# Mutating an antibody Fv against a Rhodococcus erythropolis protein

The target was the uncharacterized 11.0 kDa protein from the thcB-thcC intergenic region of Rhodococcus erythropolis. The site was a mainly helical surface, bordered by strand and loop residues.

Target sequence: MYRVTIVYNHPADPAAFDEHYSSKHVPLVQQIPSVKRFAAGKCDSLDGNPPSAYALAQLYFESKAEAGQAFASPEGQNAAADVANFASGGVTMLFTDEETVLP

Starting Fv: VH: QVQLVQSGAEVKKPGASVKVSCKASGYTFTDDYMHWVRQAPGQGLEWMGYIGHDEDSIKYAQNFQDRVTMTRDTSISTAYMELSRLRSDDTAVYYCARESDDYNSLAIGYWGQGTTVTVSS VL: DIVMSQSPSSLSASVGDRVTITCKSSQSLYNVFFKKNLLAWYQQKPGKSPKLLIYWASTRASGVPDRFSGSGSGTDFTLTISSLQPEDFATYYCQQPLGTYTFGQGTKLEIK

Here is the predicted structure of the unmutated complex.
């Protein structure tokens, strides 16, 4: 599976981030073609310190080719354009050809 | 090396259907999108659509959406394009084409030799 | 669909000339995920299949001679042949891949 990870840095207004993400952003991401799995959550820590990022989302595709077509599509571009409306701390995107080591 | 070999020339009457085959070799057929592009005599290139892994990875150009069907048979590494309700203006060379090895360029890097389809009464 | 307009529709030039062909899209071809302008250029000689020259607006495909270069961004793009050779007689097409694939109408290059 080809995995795209979106790392959201700490925003200026976490409550506004959360509201926009769930009510506006998630519906746009759901329109992206060929996504096999979409999952997201707020970051946490085990050491009692603030985590280095605020939230993380993951999109799964069958292949890199499908991710490329999806992100070139109008739906992919619409989702990207919406990020500026809530992600004031910025984002980092990571792309991984994920191998299952332990099912 | 990547190779796309298409079926031979076809002569059809208006109202018939044509099915063009494209046999792929030299790569893993299941990983990439196969495009179909046609070119009428003296005209430019016209994209017809693509097929990826399965039916969920198919997109047709709007002009062909009600008449074209793209399929694939991975057991023989072959893609197919079928165009129904043929008209005289469907006379063209039909190409199958695969994405470039230059990863995620979204460019078409390998082309079949073309299949001439002539539609005449 | 995104409309792709090429200019000129045809031109004649001599061996050794510098030739430019322009392509204009109805929408920006810049994609934030690729961090590239998603525009390709193709060469097609009479009776032959098209050949990829340039992708991402300015990146030469493997095996393409250095005299071919692409430039531009957003909606305005240029293919340049810096020193025209006899084998460059062909029709040239630009193409965009954003959701659907759309080609320009072509530019026929004739060598005097």
């Amino acid at each position: 599976m080809y995995r795209v990870t979106i790392v959201y840095n700490h925003p200026a207004d976490p409550a506004a981030f959360d509201e926009h993400y769930s009510s506006k952003h998630v519906p746009l991401v759901q329109q992206i073609p060929s996504v096999k799995r979409f999952a997201a959550g707020k970051c946490d820590s085990l050491d009692g310190n603030p985590p280095s990022a605020y939230a993380l989302a993951q999109l799964y595709f069958e292949s890199k080719a499908e991710a490329g077509q999806a992100f070139a599509s109008p739906e992919g571009q619409n989702a990207a354009a919406d990020v500026a409306n809530f992600a004031s701390g910025g984002v980092t995107m990571l792309f991984t050809d994920e191998e299952t080591v332990l099912p | 090396q990547v190779q796309l070999v298409q079926s031979g020339a076809e002569v059809k009457k208006p109202g018939a259907s044509v099915k063009v085959s494209c046999k792929a070799s030299g790569y893993t057929f299941t990983d990439d999108y196969m495009h179909w592009v046609r070119q009428a005599p003296g005209q430019g290139l016209e994209w017809m659509g693509y097929i990826g892994h399965d039916e969920d990875s198919i997109k047709y150009a709007q002009n062909f959406q009600d008449r074209v069907t793209m399929t694939r048979d991975t057991s023989i590494s072959t893609a197919y394009m079928e165009l129904s309700r043929l008209r005289s203006d469907d006379t063209a060379v039909y190409y199958c084409a695969r994405e470039s090895d230059d990863y995620n360029s979204l460019a078409i890097g390998y082309w079949g030799q073309g299949t001439t389809v002539t539609v005449s009464s | 669909d995104i409309v792709m307009s090429q200019s000129p529709s045809s031109l004649s030039a001599s061996v050794g000339d510098r030739v430019t062909i322009t392509c204009k899209s109805s929408q920006s071809l810049y994609n934030v995920f690729f961090k590239k302008n998603l525009l390709a250029w193709y060469q097609q000689k009479p009776g032959k299949s098209p050949k990829l020259l340039i992708y991402w607006a300015s990146t030469r495909a493997s095996g393409v001679p250095d005299r071919f270069s692409g430039s531009g961004s957003g909606t305005d793009f240029t293919l340049t042949i810096s020193s025209l050779q006899p084998e460059d007689f062909a029709t040239y097409y630009c193409q965009q891949p954003l959701g659907t694939y759309t080609f320009g109408q072509g530019t026929k290059l004739e060598i005097k």

None of these antibodies was made or assayed, so all structures and binding outcomes are predictions. Binder residues carry H: (heavy chain) or L: (light chain), and target residues have no prefix. Numbering runs sequentially along each chain. Each variant was built on the parent sequence, the best design so far, and was discarded unless noted.

## H:histidine 53 to proline, L:valine 32 to leucine

H:His53 had grazed Glu62 and Glu66, and L:Val32 had grazed Ala80. Modelled with the target, this variant was seemingly a weaker binder. H:Pro53 settled against Glu66, L:Leu32 met Ala80, and hydrogen bonds formed elsewhere to Lys64 and Gln77. These gains did not explain the decline.

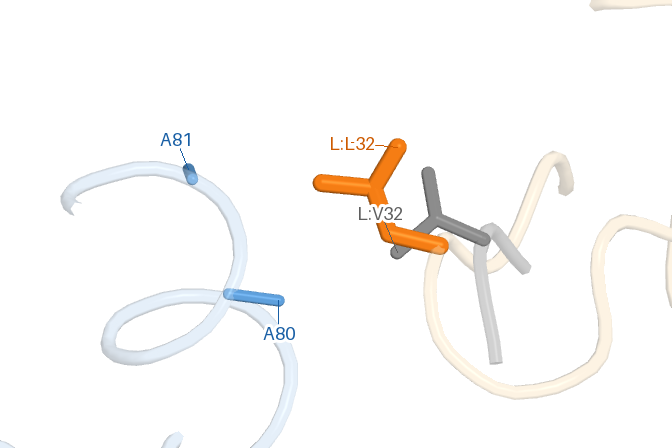
L:valine 32 to leucine beside Ala80 and Ala81, with the old side chain gray, the new one orange and target residues blue. The close-ups each come from a single predicted structure, whose polar contacts are dashed; the description keeps to bonds found in a majority of the models.

## H:histidine 53 to proline, L:phenylalanine 33 to valine

H:His53 had skimmed Glu62 and Glu66, while L:Phe33 lay against Phe71, Ala80 and Met93. With these mutations, the Fv was predicted to bind more tightly, and both were kept. H:Pro53 met Glu66, and L:Val33 contacted Phe71, Met93 and Phe95. L:Val32 closed on Ala80 and L:Phe34 on Phe71, suggesting that a smaller side chain let the loop settle, though neither mutation was isolated.

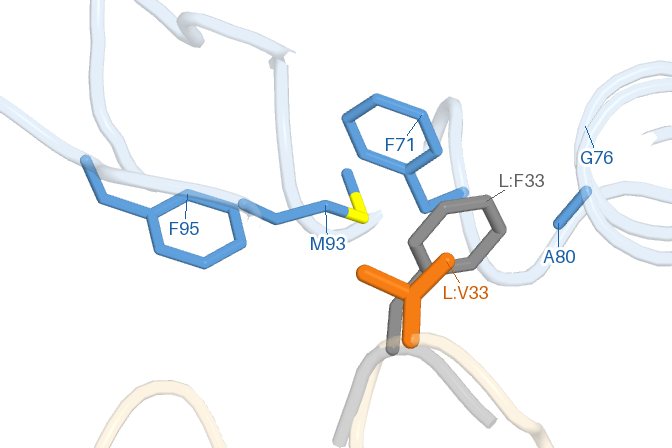
L:phenylalanine 33 to valine among Phe71, Ala80, Met93 and Phe95.

## H:tyrosine 33 to leucine, L:leucine 98 to aspartate

H:Tyr33 had covered Ala65, Glu66 and Gln69, and L:Leu98 had rested on Ala72. Once both were changed, binding was expected to be poorer. H:Leu33 lost Glu66, L:Asp98 made only glancing contacts, and H:Asp54 lost its salt bridge to Lys36. That loss, or placing a charge beside nonpolar Ala72, may have been responsible.

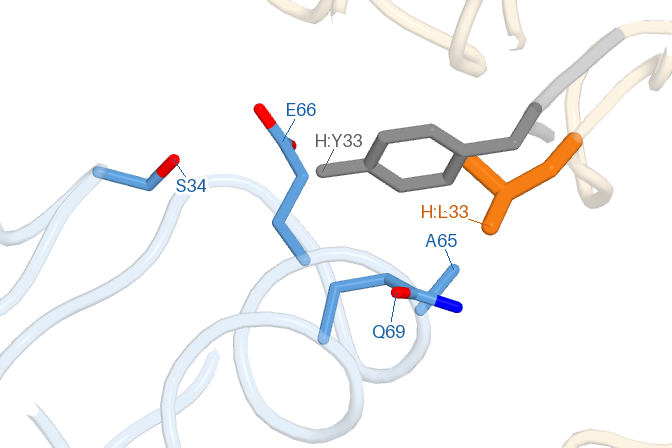
H:tyrosine 33 to leucine near Ala65, Glu66 and Gln69.

## L:leucine 98 to methionine

L:Leu98 had leaned on Ala72. Against the parent sequence, this variant's predicted binding was judged slightly better, and the mutation was kept. L:Met98 only brushed Ala72, Ser73 and Pro74, but L:Leu38 reached Ala72 and H:Glu99 regained a hydrogen bond to Gln69. The benefit was probably indirect.

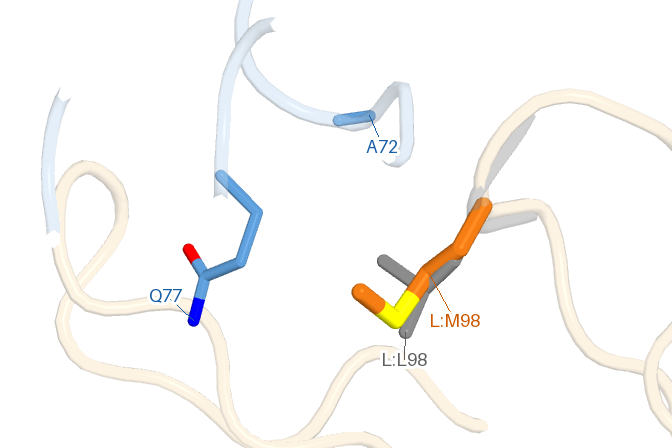
L:leucine 98 to methionine near Ala72 and Gln77.

## H:tyrosine 33 to histidine, H:asparagine 104 to leucine, L:tyrosine 101 to serine

H:Tyr33 had covered Ala65, Glu66 and Gln69. H:Asn104 had hydrogen-bonded to the Lys64 backbone, and L:Tyr101 to Gln69. The modelled variant seemed a weaker binder. H:His33 added a hydrogen bond to Glu66, but H:Leu104 merely lay against Lys64 and L:Ser101 made no lasting contact. The lost hydrogen bonds plausibly outweighed the gain.

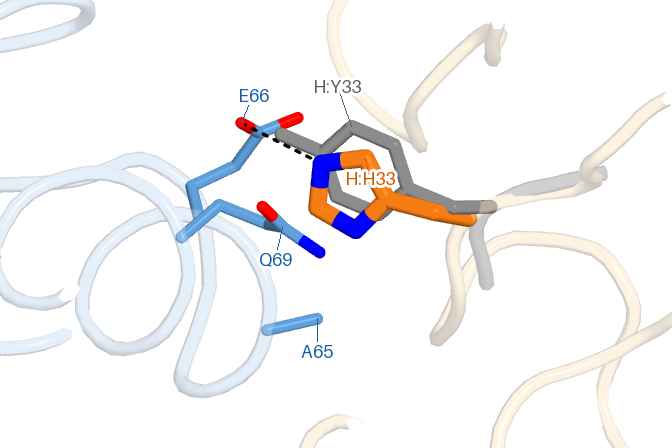
H:tyrosine 33 to histidine beside Ala65, Glu66 and Gln69.

## H:glutamate 99 to glutamine, L:valine 32 to leucine, L:methionine 98 to leucine

H:Glu99 had hydrogen-bonded to Gln69, L:Val32 had contacted Gln77 and Ala80, and L:Met98 had brushed Ala72. With these mutations, the modelled Fv appeared to bind about as tightly. H:Gln99 kept the bond, which apparently needed no charge. L:Leu32 extended to Ala81, while L:Leu98 took over Ala72 from L:Leu38, perhaps an even trade.

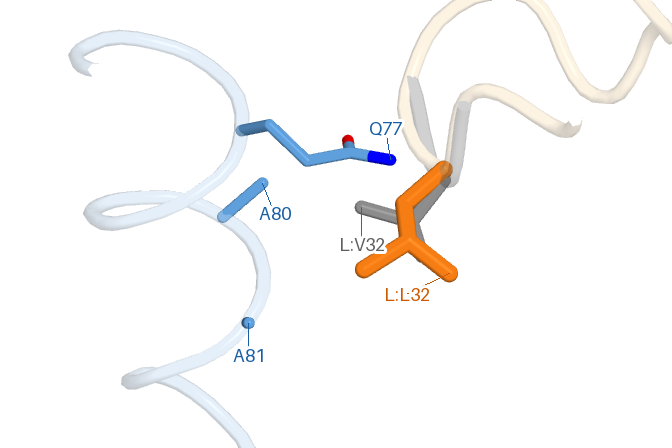
L:valine 32 to leucine beside Gln77, Ala80 and Ala81.

## H:aspartate 56 to tryptophan, H:asparagine 104 to glutamine

H:Asp56 had lacked a stable partner, and H:Asn104 had hydrogen-bonded to the Lys64 backbone. After both changes, binding was expected to be poorer. H:Trp56 lay against Lys36, which lost its salt bridge to H:Asp54, and H:Gln104 touched Lys64 without the bond. Surface contact apparently could not replace these polar interactions.

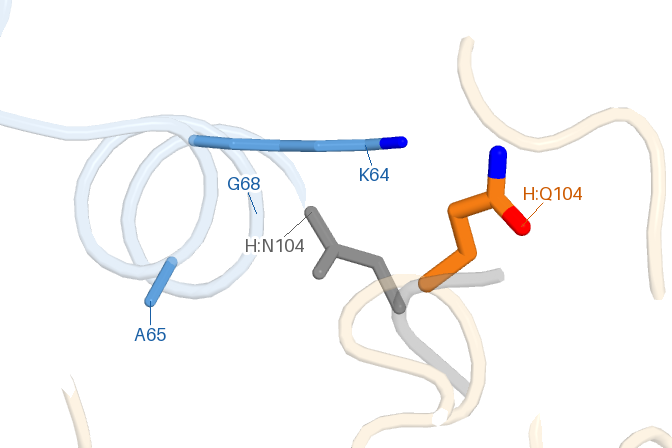
H:asparagine 104 to glutamine near Lys64, Ala65 and Gly68.

## H:tyrosine 50 to leucine, L:tyrosine 30 to histidine

H:Tyr50 had rested on Gln69, and the L:Tyr30 backbone had hydrogen-bonded to Gln77. Predicted binding was judged roughly equivalent to that of the parent sequence. H:Leu50 scarcely reached Gln69, while L:His30 preserved the backbone bond. Renewed contact between L:Val33 and Met93 may have offset the loss.

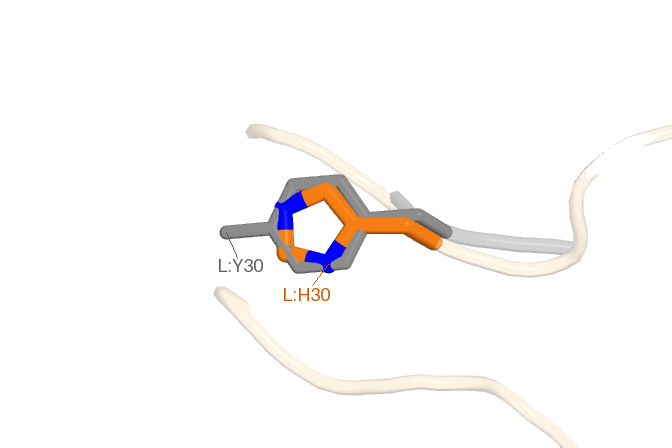
L:tyrosine 30 to histidine, with no target residue near enough to draw.

## H:aspartate 54 to tyrosine, L:valine 33 to leucine

H:Asp54 had paired with Lys36 while sitting near the like charges of Glu62 and Glu66. L:Val33 had contacted Phe71 and Phe95. In the modelled complex, this variant seemed a far weaker binder. H:Tyr54 lay against both glutamates without the salt bridge, and H:Ser57 lost its hydrogen bond to Glu66. L:Leu33 traded Phe95 for Ala80 and Met93, resembling the original phenylalanine. Extra bulk at either position could have been the cause.

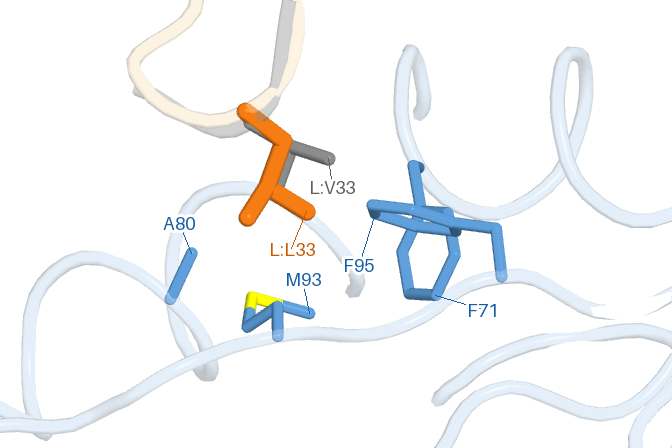
L:valine 33 to leucine among Phe71, Ala80, Met93 and Phe95.

## H:proline 53 to asparagine, H:glutamate 99 to serine

H:Pro53 had rested on Glu66, and H:Glu99 had hydrogen-bonded to Gln69. With both replaced, the Fv was predicted to bind about as tightly. H:Asn53 only skimmed Glu62 and Glu66, and H:Ser99 had no lasting contact. Neither old interaction seemed essential, though new Lys64 contacts from H:Tyr103 and H:Asn104 may have compensated.

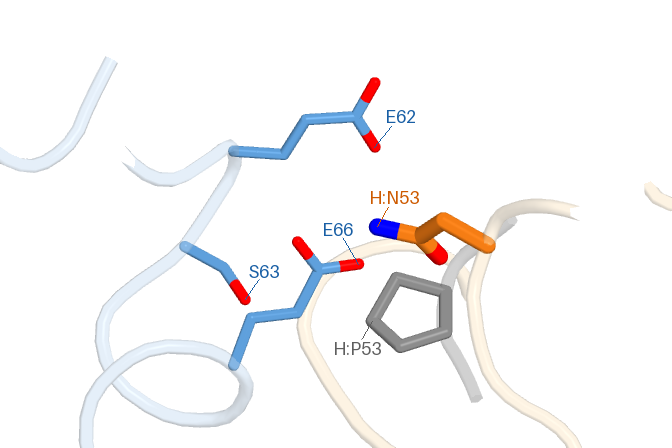
H:proline 53 to asparagine near Glu62, Ser63 and Glu66.

## H:serine 57 to histidine, L:valine 32 to tryptophan

H:Ser57 had hydrogen-bonded to Glu66, and L:Val32 had contacted Gln77 and Ala80. With both enlarged, binding was expected to be poorer. H:His57 bonded to Ser34 and Glu66, and L:Trp32 reached Ala81. However, the Lys36 salt bridge and the bond from H:Glu99 to Gln69 disappeared, suggesting that the rings displaced other contacts.

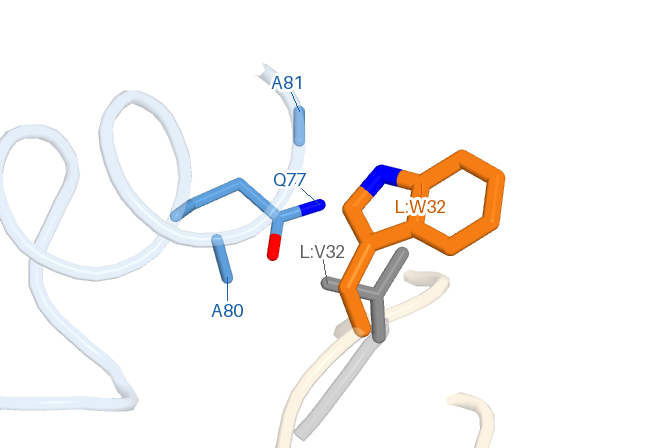
L:valine 32 to tryptophan beside Gln77, Ala80 and Ala81.

## L:tyrosine 30 to leucine, L:valine 32 to leucine

Both old residues had hydrogen-bonded to Gln77 through their backbones, and L:Val32 had touched Ala80. Against the parent sequence, computed binding was judged slightly worse. L:Leu32 added Ala81, but L:Leu30 lost its bond, L:Val33 left Phe95 and L:Phe34 left Phe71. The loop probably sat less snugly.

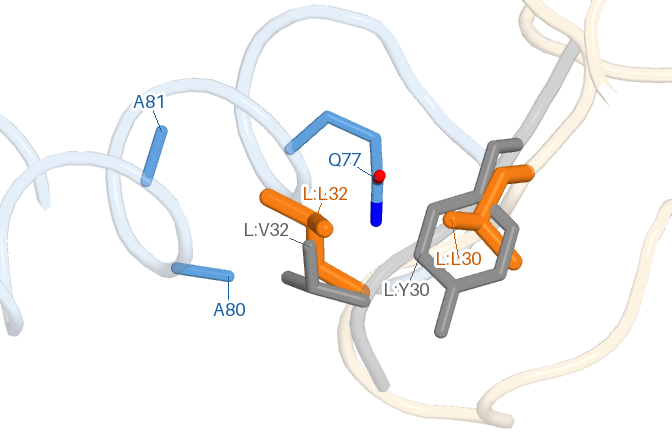
L:valine 32 to leucine and L:tyrosine 30 to leucine, with Gln77, Ala80 and Ala81.

## H:tyrosine 33 to isoleucine

H:Tyr33 had covered Ala65, Glu66 and Gln69. The modelled variant seemed little different as a binder. H:Ile33 retained Ala65 and Gln69, while the H:Asp54 backbone picked up a hydrogen bond to Glu66. The aromatic ring appeared dispensable.

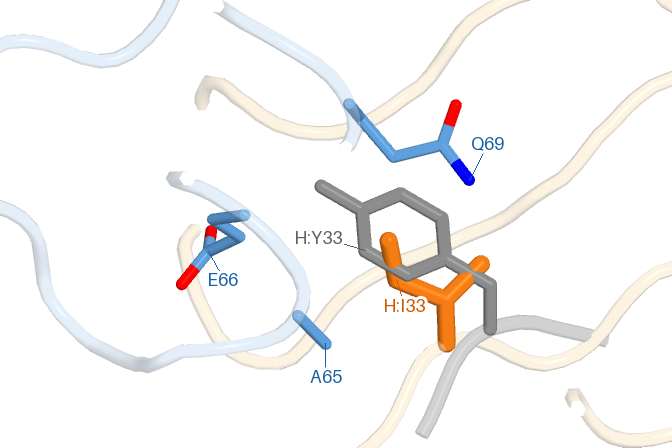
H:tyrosine 33 to isoleucine beside Ala65, Glu66 and Gln69.

## H:aspartate 31 to alanine

H:Asp31 had grazed Ser63 and Ala65. With alanine there, the Fv was predicted to bind about as tightly. H:Ala31 made the same faint contacts, consistent with a peripheral position.

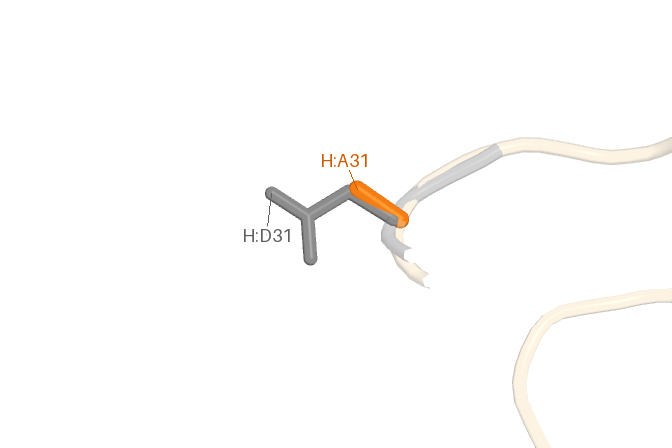
H:aspartate 31 to alanine, with no target residue close enough to show.

## H:tyrosine 33 to isoleucine, H:aspartate 54 to serine

H:Tyr33 had covered Ala65, Glu66 and Gln69, and H:Asp54 had paired with Lys36 near Glu62 and Glu66. After both mutations, binding was expected to be slightly better, and this became the parent sequence. H:Ile33 kept the tyrosine's partners. H:Ser54 hydrogen-bonded to Glu66 and, through its backbone, to Glu62, while Lys36 paired with H:Asp56. Because isoleucine alone had been neutral, serine probably supplied the gain by replacing repulsion with hydrogen bonds.

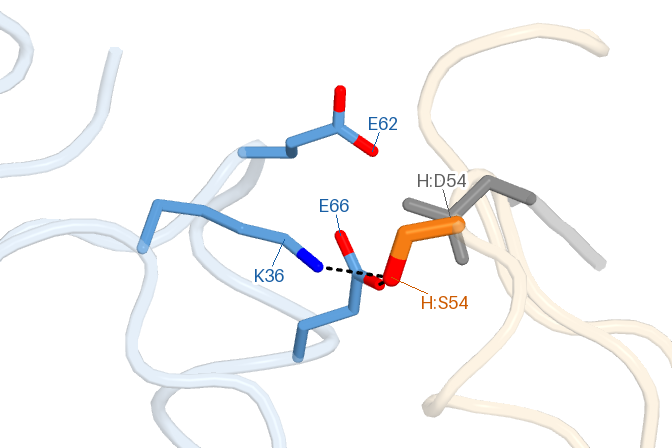
H:aspartate 54 to serine among Lys36, Glu62 and Glu66.

## H:isoleucine 33 to threonine, L:methionine 98 to leucine

H:Ile33 had rested on Ala65, Glu66 and Gln69, and L:Met98 had brushed Ala72, Ser73 and Pro74. This variant's predicted binding was judged worse. L:Leu98 met Ala72, but H:Thr33 hardly reached the helix, and L:Asn31 and L:Val32 lost hydrogen bonds to Gln77. Threonine may have been too small, although leucine had also been slightly inferior to methionine earlier.

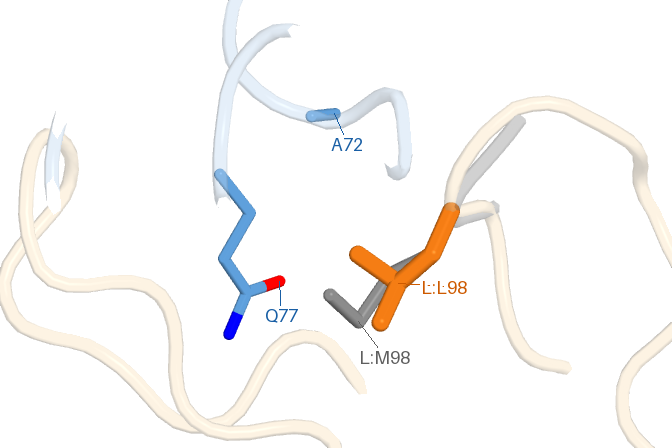
L:methionine 98 to leucine near Ala72 and Gln77.

## H:serine 54 to leucine, L:valine 32 to lysine

H:Ser54 had hydrogen-bonded to Glu62 and Glu66, and L:Val32 had contacted Gln77 and Ala80. As modelled, this variant was seemingly a weaker binder. H:Leu54 touched Glu62 without bonding, L:Lys32 found no stable partner, and Lys36 switched from H:Asp56 to H:Glu55. Both mutations looked mismatched, putting a hydrocarbon among acids and a charge beside alanine.

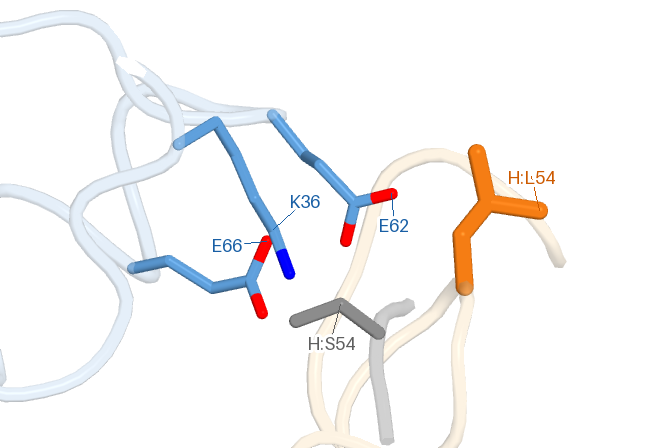
H:serine 54 to leucine among Lys36, Glu62 and Glu66.

## H:isoleucine 33 to leucine, H:proline 53 to serine, L:valine 32 to leucine

H:Ile33 had contacted Ala65, Glu66 and Gln69, H:Pro53 had touched Glu66, and L:Val32 had met Gln77 and Ala80. With these mutations, the Fv was predicted to bind slightly more tightly, and all were kept. H:Leu33 retained Ala65 and Gln69, and L:Leu32 spread across Gln77, Ala80 and Ala81. H:Ser53 hydrogen-bonded to Glu66 through both backbone and side chain, which proline cannot do, while H:Ser54 lost its own bond there. Both leucines had appeared in unfavorable variants, so the gain may have depended on the combination.

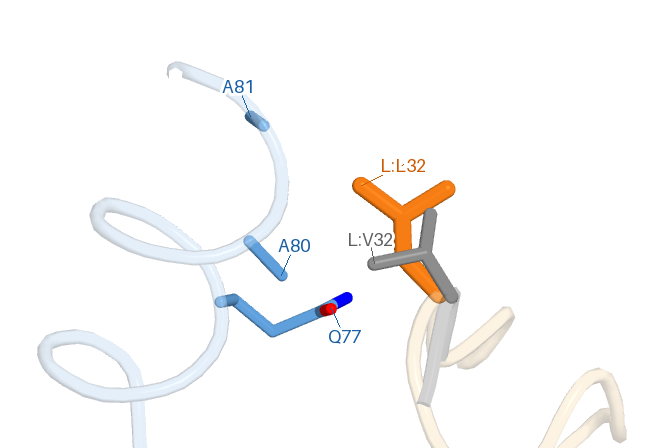
L:valine 32 to leucine alongside Gln77, Ala80 and Ala81.

## The final design

This last variant was the best overall, with a confidently modelled interface and far better predicted binding than the start. Its new residues were H:Leu33, H:Ser53, H:Ser54, L:Leu32, L:Val33 and L:Met98.

Final Fv: VH: QVQLVQSGAEVKKPGASVKVSCKASGYTFTDDLMHWVRQAPGQGLEWMGYIGSSEDSIKYAQNFQDRVTMTRDTSISTAYMELSRLRSDDTAVYYCARESDDYNSLAIGYWGQGTTVTVSS VL: DIVMSQSPSSLSASVGDRVTITCKSSQSLYNLVFKKNLLAWYQQKPGKSPKLLIYWASTRASGVPDRFSGSGSGTDFTLTISSLQPEDFATYYCQQPMGTYTFGQGTKLEIK

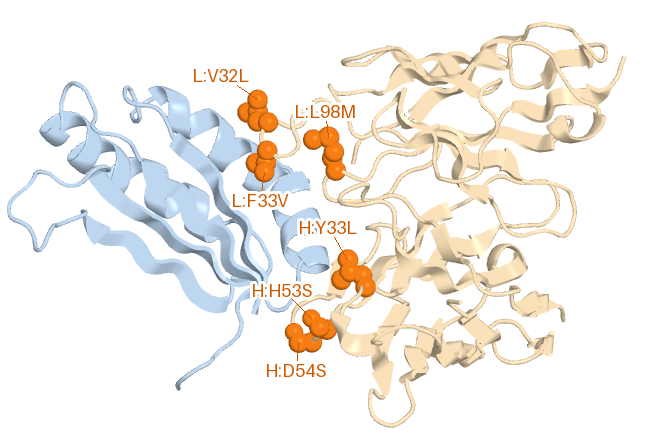
The final complex, with the target pale blue, the binder pale orange and side chains that differ from the start as orange spheres.

## What the target wants from a binder

At the hydrophobic patch around Phe71 and Met93, the predictions favored designs with compact L:Val33 over those with phenylalanine or leucine, with L:Phe34 alongside. The same loop held Gln77 through backbone hydrogen bonds. Valine or, in some combinations, leucine suited L:32 beside Ala80, whereas variants with tryptophan or lysine fared worse. Methionine was slightly preferred to leucine at L:98.

Over Ala65 and Gln69, the predictions favored a sizeable hydrophobic residue at H:33, with no need for a ring. Beside Glu62 and Glu66, they favored small, neutral hydrogen-bond donors, namely serines at H:53, H:54 and H:57, with a nearby aspartate for Lys36. The best design also retained hydrogen bonds from H:Asn104 to Lys64 and from L:Tyr101 to Gln69, while H:31, H:50 and H:99 tolerated the replacements tried.

The predictions disfavored variants with bulk at H:54, H:56 or H:57, threonine at H:33, charge at L:32 or L:98, or loss of H:Asn104 or L:Tyr101. Most of these preferences were inferred from combined mutations, and added contact alone did not reliably improve predicted binding.